A tryptophan sits on a loop of the DUF5071 domain-containing protein from Anoxybacillus, in a mostly helical site where acidic side chains mingle with nonpolar ones. This protein is the target, and the binder is an antibody Fv. All structures and binding outcomes here come from computer prediction, and none from experiment.

The target sequence is: MELSEVKRLMKNLSWNMPQEVQLSAIRELTTIDDEYTPLLIQDTEKHCWENAVKVLNKIGYPRNRLAIPCLIELMQDMNWPGVPTAIEILKSIDKSVIVPHIEASLIKAAEDDDRMWIGGIQRLIDILQISESDFHDKEVYKLLKLSDW

The starting design is: VH: EVQLVESGGGLVQPGGSLRLSCAASGFTLSLRDMNWVRQAPGKGLEWVGEIEAKVFGSTTHYAESVKGRFTISRDDSKNSLYLQMNSLKTEDTAVYYCARLGPYVSINKEKPQPKQPWGQGTTVTVSS VL: DIVMTQTPLSLSVTPGQPASISCKSSQSYPLALHIRYLNWVLQKPGQSPQRLIYEGSNRDSGVPDRFSGSGSGTDFTLKISRVEAEDVGVYYCMQGVEFPTFGQGTKLEIK

Backbone model:
């Protein structure tokens, strides 16, 4: 499927579209090349994200591996659409795959001074039962102390 | 306030060497990818190279035109970035800027990207 | 190598009139050349470059709303709805996915 068609179908993920249009878009988008999977979240708006994460869940690991950073970005606000399903996807993937992405995201959150995201990542690692001993770089683990209130 | 201040520019003969410095304030340099960009007289901007944040191993990358001749380094204790320029050519004559150009796309469109400061520049003239 | 091509290279505008600058990339690369990886940089006379637009269309802090960015595929545009004297300088498009690649620059002058 070409990029132009992927972008066209992504507009139909909006919860403002008729339900049949949304369901058809979800089915068709499960066939996209792995390299396009991050665009489902990066190149859409909040009103698409619940359906976008459903597409990623239907695609499954390892095909959705390139979107793992986007799923962790949803932890910037735990009330955002798609967050519960994003957590389910991340729980279904081996810790050894997820922890490097958590470390990279935590560095990025600290660089952005995004204390809400750091707090969301703390909650995510608690849900996933990831501890300090699972981190490859203990200095990165210390960045969790920067979470807000 | 985020600031970058370059220094160390000057007149040098072809084949010579020069070391540029960039002092950062208002942020921790080692947490950011940092870049050198140059501008020849009357010309546009040209990327020279980068050093990645310390957590990514401080890996360096260079434009083909300077590879093997220029070396980027960082001193975390001084919060300073350096450009060591060896085997200088007349084509290297330019104003040199250090800049934080860290590219990233955020899914949160309401969160502004961090500021990407540029220094004031320092002039290198390579002439016989 | 990605080449960013700007047109026009020079632009002379009567104050209060609109201006438009085009930027084209040499190759399509799904994430690398998406509009959200495109920045616009302004260098005013005698000053250092400063980011003007990020992610293709978002104005940096303090940038007036007369500036707007748009584009799709390999084609990107910066528009100034009403040019003012303070807008003079050289405008660069820049892609920044792997490492920065700059367009040649567009010099904006006042008639």
């Amino acid at each position: 499927m070409e990029l132009s068609e992927v972008k066209r179908l992504m507009k139909n993920l909006s919860w403002n579209m008729p339900q049949e249009v949304q369901l058809s878009a979800i089915r068709e988008l499960t066939t996209i090349d792995d390299e396009y999977t991050p665009l489902l979240i990066q190149d859409t708006e909040k009103h698409c994200w619940e359906n976008a994460v459903k597409v990623l869940n239907k695609i499954g690991y390892p095909r959705n591996r390139l979107a793992i950073p986007c799923l962790i970005e949803l932890m910037q606000d735990m009330n955002w659409p798609g967050v519960p399903t994003a957590i389910e996807i991340l729980k279904s993937i081996d810790k050894s795959v997820i922890v490097p992405h958590i470390e990279a995201s935590l560095i990025k959150a600290a660089e952005d001074d995004d204390r809400m995201w750091i707090g969301g990542i703390q909650r995510l690692i608690d849900i996933l039962q990831i501890s300090e001993s699972d981190f490859h770089d203990k200095e990165v683990y210390k960045l969790l102390k920067l979470s807000d209130w | 306030e985020v600031q970058l201040v370059e220094s160390g520019g000057g007149l040098v003969q072809p084949g010579g060497s020069l070391r540029l410095s960039c002092a950062a304030s208002g942020f921790t340099l080692s947490l950011r990818d940092m870049n050198w960009v140059r501008q020849a007289p009357g010309k546009g901007l040209e990327w020279v190279g980068e050093i990645e944040a310390k957590v990514f191993g401080s890996t360096t990358h260079y434009a083909e035109s300077v590879k093997g001749r220029f070396t980027i380094s960082r001193d975390d204790s001084k919060n300073s970035l350096y450009l060591q320029m060896n085997s200088l050519k007349t084509e290297d004559t330019a104003v040199y800027y250090c800049a934080r150009l860290g590219p990233y796309v955020s899914i949160n469109k309401e969160k502004p990207q961090p500021k990407q400061p540029w220094g004031q520049g320092t002039t290198v003239t390579v002439s016989s | 190598d990605i080449v960013m091509t700007q047109t026009p290279l020079s632009l002379s505008v009567t104050p209060g009139q609109p201006a438009s600058i085009s930027c084209k990339s040499s190759q399509s690369y799904p994430l690398a050349l998406h509009i959200r990886y495109l920045n616009w940089v302004l260098q005013k006379p005698g000053q250092s470059p400063q980011r003007l637009i990020y992610e293709g269309s978002n104005r940096d802090s303090g940038v007036p709303d007369r500036f707007s960015g748009s584009g799709s595929g390999t084609d990107f545009t910066l528009k100034i709805s009403r040019v003012e004297a303070e807008d003079v300088g050289v405008y660069y498009c820049m892609q920044g996915v792997e490492f920065p690649t700059f367009g040649q620059g567009t010099k904006l002058e006042i008639k």

Numbering runs sequentially along each chain, and residues marked heavy or light belong to the binder. Each variant is made from, and compared with, the working design, the best so far. At first this is the starting design, which has no reliable placement on the target.

What does valine in place of light Leu31, in CDR-L1, do? The predicted effect is neutral. The shorter side chain only grazes target Glu35, and leucine stays.

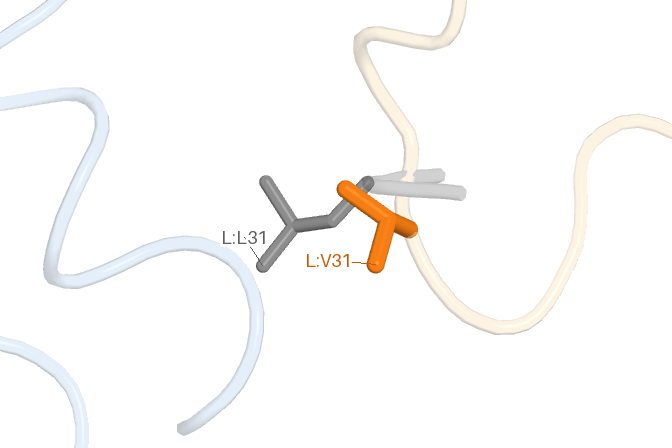
Valine in place of light Leu31 is overlaid with no target residue near enough to draw; close-ups show old side chains in gray, new ones in orange and target residues in blue. Throughout, dashed lines are the polar contacts of just the one model drawn; only those that persist from model to model count as bonds in the text.

How does the design fare with tryptophan in place of heavy Tyr104, in CDR-H3, and aspartate in place of light His34, in CDR-L1? Together they have a negative predicted effect. Neither this variant nor the working design is reliably placed, so contacts cannot explain the result. Both substitutions are dropped.

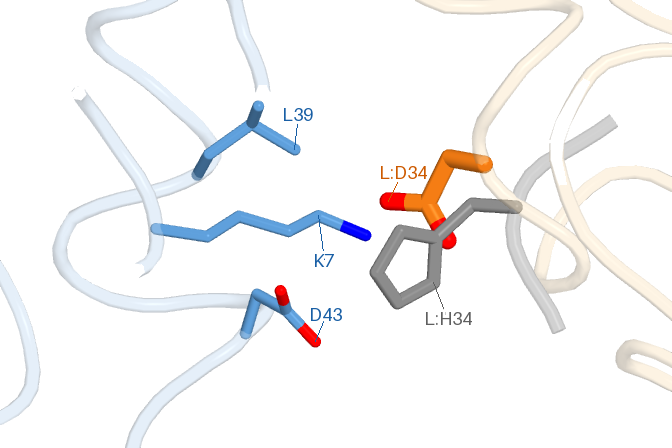
Aspartate in place of light His34 is shown with target Lys7, Leu39 and Asp43.

What follows from proline in place of heavy Phe56, in CDR-H2, with histidine in place of heavy Lys111, in CDR-H3? The predicted effect is negative. The placement remains uncertain, and neither substitution can be blamed alone. The starting design stands.

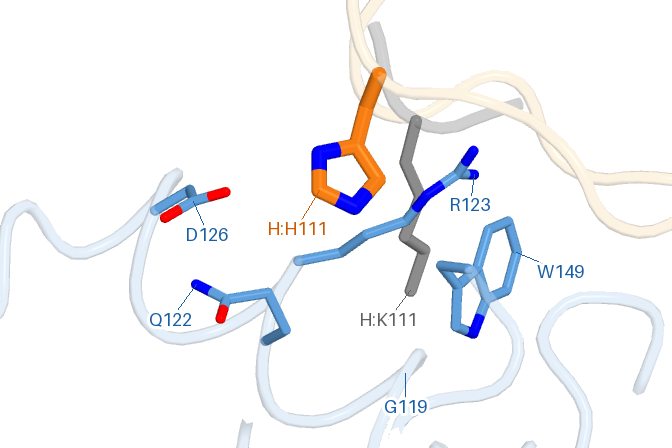
Histidine in place of heavy Lys111 is overlaid beside target Gly119, Gln122, Arg123, Asp126 and Trp149.

What about histidine in place of light Tyr29, in CDR-L1? Here the predicted effect is positive. The binder now has a credible placement, with the histidine resting against target Glu35. A smaller polar ring that can carry positive charge may suit this acidic neighbour. The variant becomes the working design.

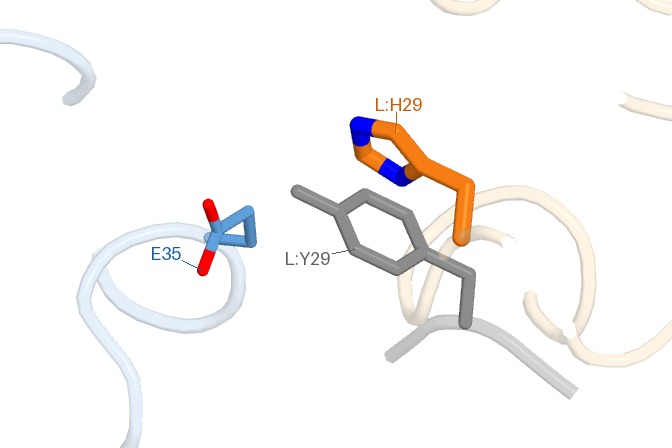
Histidine in place of light Tyr29 is overlaid beside target Glu35.

Does threonine in place of heavy Ser106, in CDR-H3, make a difference? It has a negative predicted effect. Either residue hydrogen-bonds to target Glu73. Elsewhere, heavy Tyr104 gains a hydrogen bond to target Asp112, while heavy Lys109 loses one to the backbone of target Thr44. This exchange does not clearly explain the decline, and serine stays.

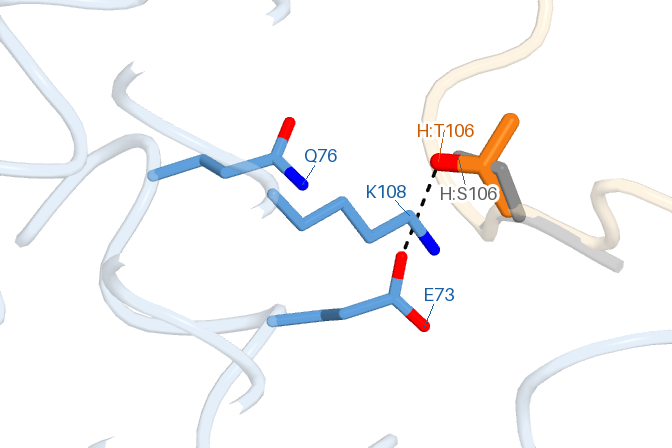
Threonine in place of heavy Ser106 is shown with target Glu73, Gln76 and Lys108.

What happens with tyrosine in place of heavy Leu31, in CDR-H1? The predicted effect is positive, and tyrosine is carried forward. Both side chains lie against target Ile107 and Val140, though the broad ring may cover this nonpolar patch better. The gain comes even as light Leu31 loses contact with target Leu39 and light Tyr37 loses its hydrogen bond to target Gln42.

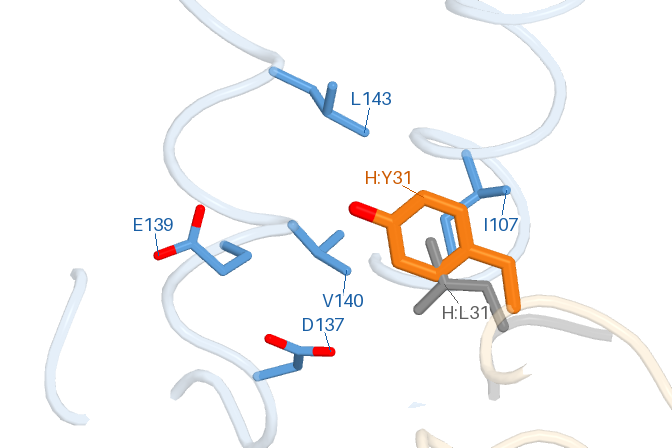
Tyrosine in place of heavy Leu31 is shown with target Ile107, Asp137, Glu139, Val140 and Leu143.

How does tyrosine in place of heavy Arg32, the next residue along, compare? Its predicted effect is positive. Arginine forms a salt bridge with target Glu111, whereas tyrosine hydrogen-bonds to that glutamate and lies against both it and target Ile107. Heavy Pro114 also comes to rest on target Glu111. A ring tipped with a hydroxyl plausibly suits this border between nonpolar and charged surface, and it joins the working design.

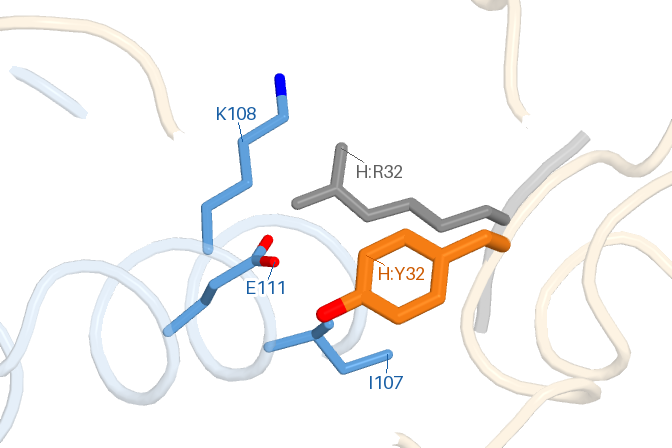
Tyrosine in place of heavy Arg32 is shown with target Ile107, Lys108 and Glu111.

What comes of isoleucine in place of light Leu33, in CDR-L1? The prediction is essentially unchanged. Isoleucine settles against target Leu3, which leucine only brushes, but light His34 loses its packing against target Asp43. These changes may cancel, and leucine is retained.

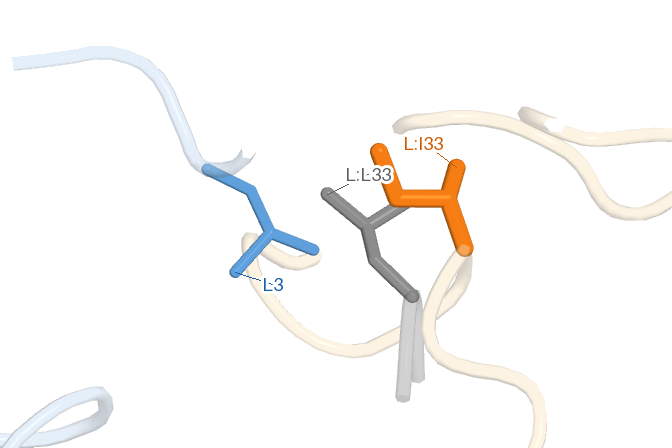
Isoleucine in place of light Leu33 is shown with target Leu3.

And glutamate in place of heavy Ser30, in CDR-H1? The predicted effect is negative. Serine makes only glancing contact with target Asp137, while glutamate brings its own negative charge close to that aspartate. Repulsion is the likely cost, and serine stays.

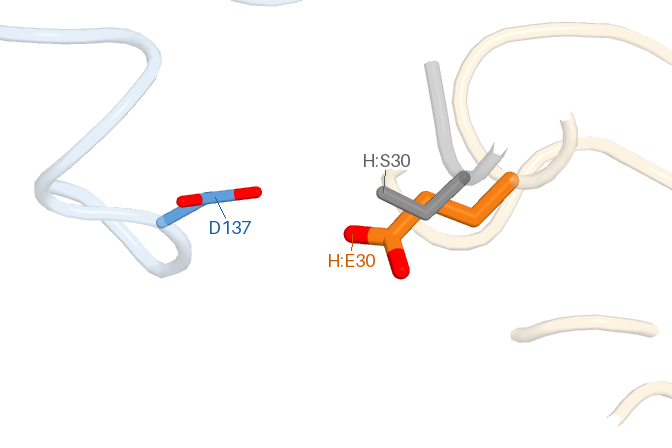
Glutamate in place of heavy Ser30 is shown with target Asp137.

What does leucine in place of heavy Phe56 do? This substitution has a negative predicted effect and is set aside. The phenylalanine ring lies across target Pro100, His101 and Ala104, but leucine scarcely reaches the proline. Nonpolar character alone seems insufficient on this helical surface.

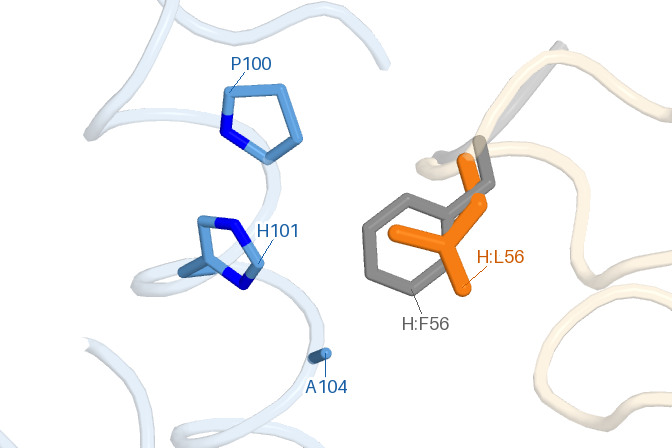
Leucine in place of heavy Phe56 is shown with target Pro100, His101 and Ala104.

How does tyrosine in place of heavy Ser106 fare? Its predicted effect is neutral. The hydrogen bond from this position moves from target Glu73 to target Asp112. Heavy Lys111 gains packing against target Gln76 and Trp117, as does light His29 against target Glu35. Meanwhile, heavy Lys109 loses hydrogen bonds to the backbone of target Gln42 and Thr44, and heavy Pro114 leaves target Glu111. Gains and losses appear to balance, and the working design keeps serine.

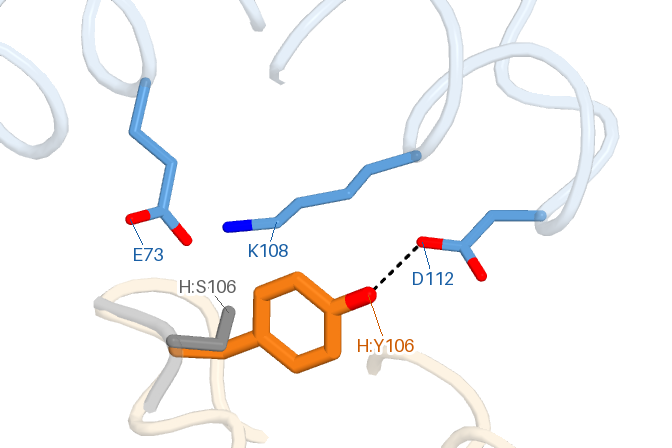
Tyrosine in place of heavy Ser106 is shown with target Glu73, Lys108 and Asp112.

What about glutamate in place of heavy Phe56? The predicted effect is negative. The ring's packing against target Pro100, His101 and Ala104 gives way to a faint touch on the alanine, although heavy Asn108 gains contact with target Trp80. As with leucine, losing the flat aromatic face probably matters, and phenylalanine remains.

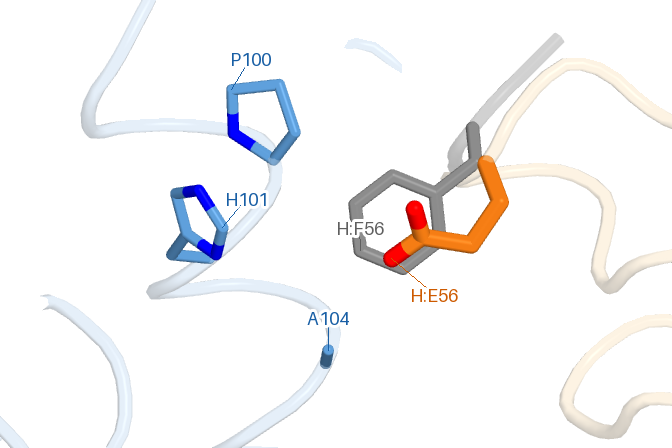
Glutamate in place of heavy Phe56 is shown with target Pro100, His101 and Ala104.

What happens with tryptophan in place of heavy Val55, in CDR-H2, together with tyrosine in place of light His34? The pair has a positive predicted effect, and both enter the working design. Valine rests only on target Glu103, while tryptophan also spreads over target Pro100, Ala104, Ile107, His136 and Val140. The tyrosine keeps histidine's packing against target Leu39 and Asp43 and its hydrogen bond to that aspartate, and also reaches target Lys7.

Elsewhere, target Asp137 gains packing and a hydrogen bond from heavy Tyr31, plus a salt bridge from heavy Lys54. Heavy Phe56 loses contact with target Ala104, heavy Arg100 its salt bridge with target Glu111, and heavy Lys109 its hydrogen bond to the backbone of target Gln42. Wider aromatic coverage may outweigh these losses, but neither substitution can be credited alone.

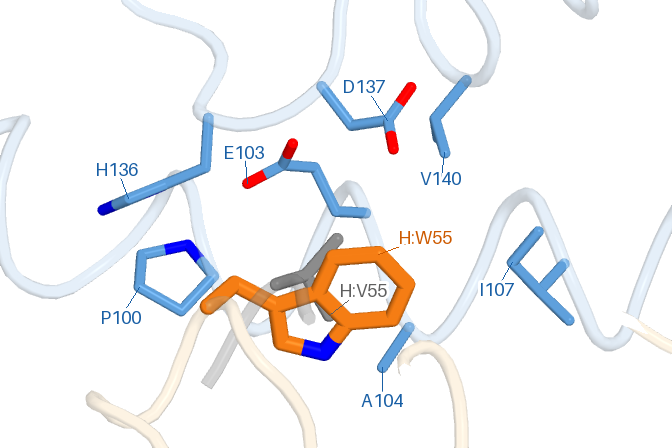
Tryptophan in place of heavy Val55 is shown with target Pro100, Glu103, Ala104, Ile107, His136, Asp137 and Val140.

What follows from tyrosine in place of heavy Arg100, in CDR-H3? The predicted effect is strongly negative. Arginine has no consistent target contact in the working design, yet with tyrosine the binder loses its reliable placement. Direct contacts do not explain this. The arginine, which is kept, may support the shape of the loop from its base.

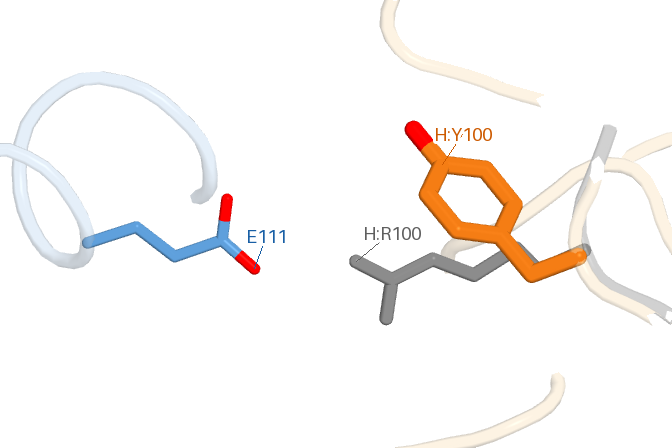
Tyrosine in place of heavy Arg100 is overlaid beside target Glu111.

The best design overall carries light His29 and Tyr34 with heavy Tyr31, Tyr32 and Trp55. It ranks far above the start, and its interface is predicted with confidence.

Its sequence is: VH: EVQLVESGGGLVQPGGSLRLSCAASGFTLSYYDMNWVRQAPGKGLEWVGEIEAKWFGSTTHYAESVKGRFTISRDDSKNSLYLQMNSLKTEDTAVYYCARLGPYVSINKEKPQPKQPWGQGTTVTVSS VL: DIVMTQTPLSLSVTPGQPASISCKSSQSHPLALYIRYLNWVLQKPGQSPQRLIYEGSNRDSGVPDRFSGSGSGTDFTLKISRVEAEDVGVYYCMQGVEFPTFGQGTKLEIK

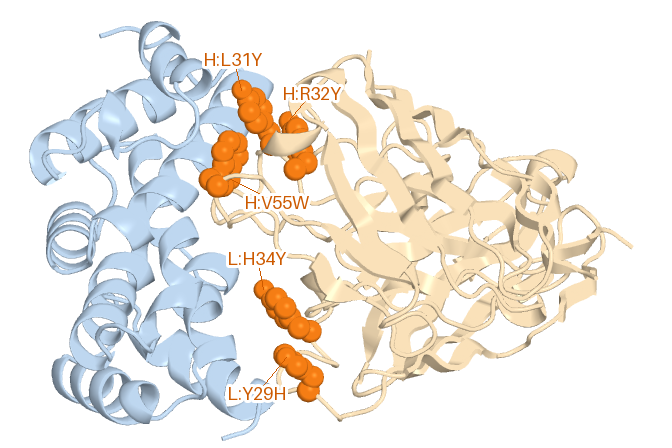
The whole final complex shows the target in pale blue and the binder in pale orange, with side chains that differ from the start as orange spheres.

Against this target, the predictions favor aromatic side chains over the patch formed by target Pro100, Ala104, Ile107 and Val140. Heavy Trp55 and Phe56 supply broad rings, while heavy Tyr31 and Tyr32 combine packing with hydrogen bonds to the bordering target Asp137 and Glu111. On the light chain, they favor histidine at position 29 beside target Glu35. Light Pro30 and Leu31 lie against target Tyr36, and light Tyr34 offers a ring that hydrogen-bonds to target Asp43.

CDR-H3 carries much of the remaining modelled interface, though most of its positions are not varied alone. Nonpolar heavy Ile107 nestles among target Ile41, Trp49, Cys70 and Leu74, and heavy Tyr104 and Ser106 hydrogen-bond to target Glu73. Lysines answer the target's acids: heavy Lys109 pairs with target Glu45, heavy Lys111 with target Asp112 and Asp114, and, from CDR-H2, heavy Lys54 with target Asp137.

The predictions disfavor a negative charge at heavy position 30, giving up the ring at heavy position 56, and threonine at heavy position 106. They weigh especially against tyrosine in place of heavy Arg100, a residue that appears to matter even without steady contact with the target.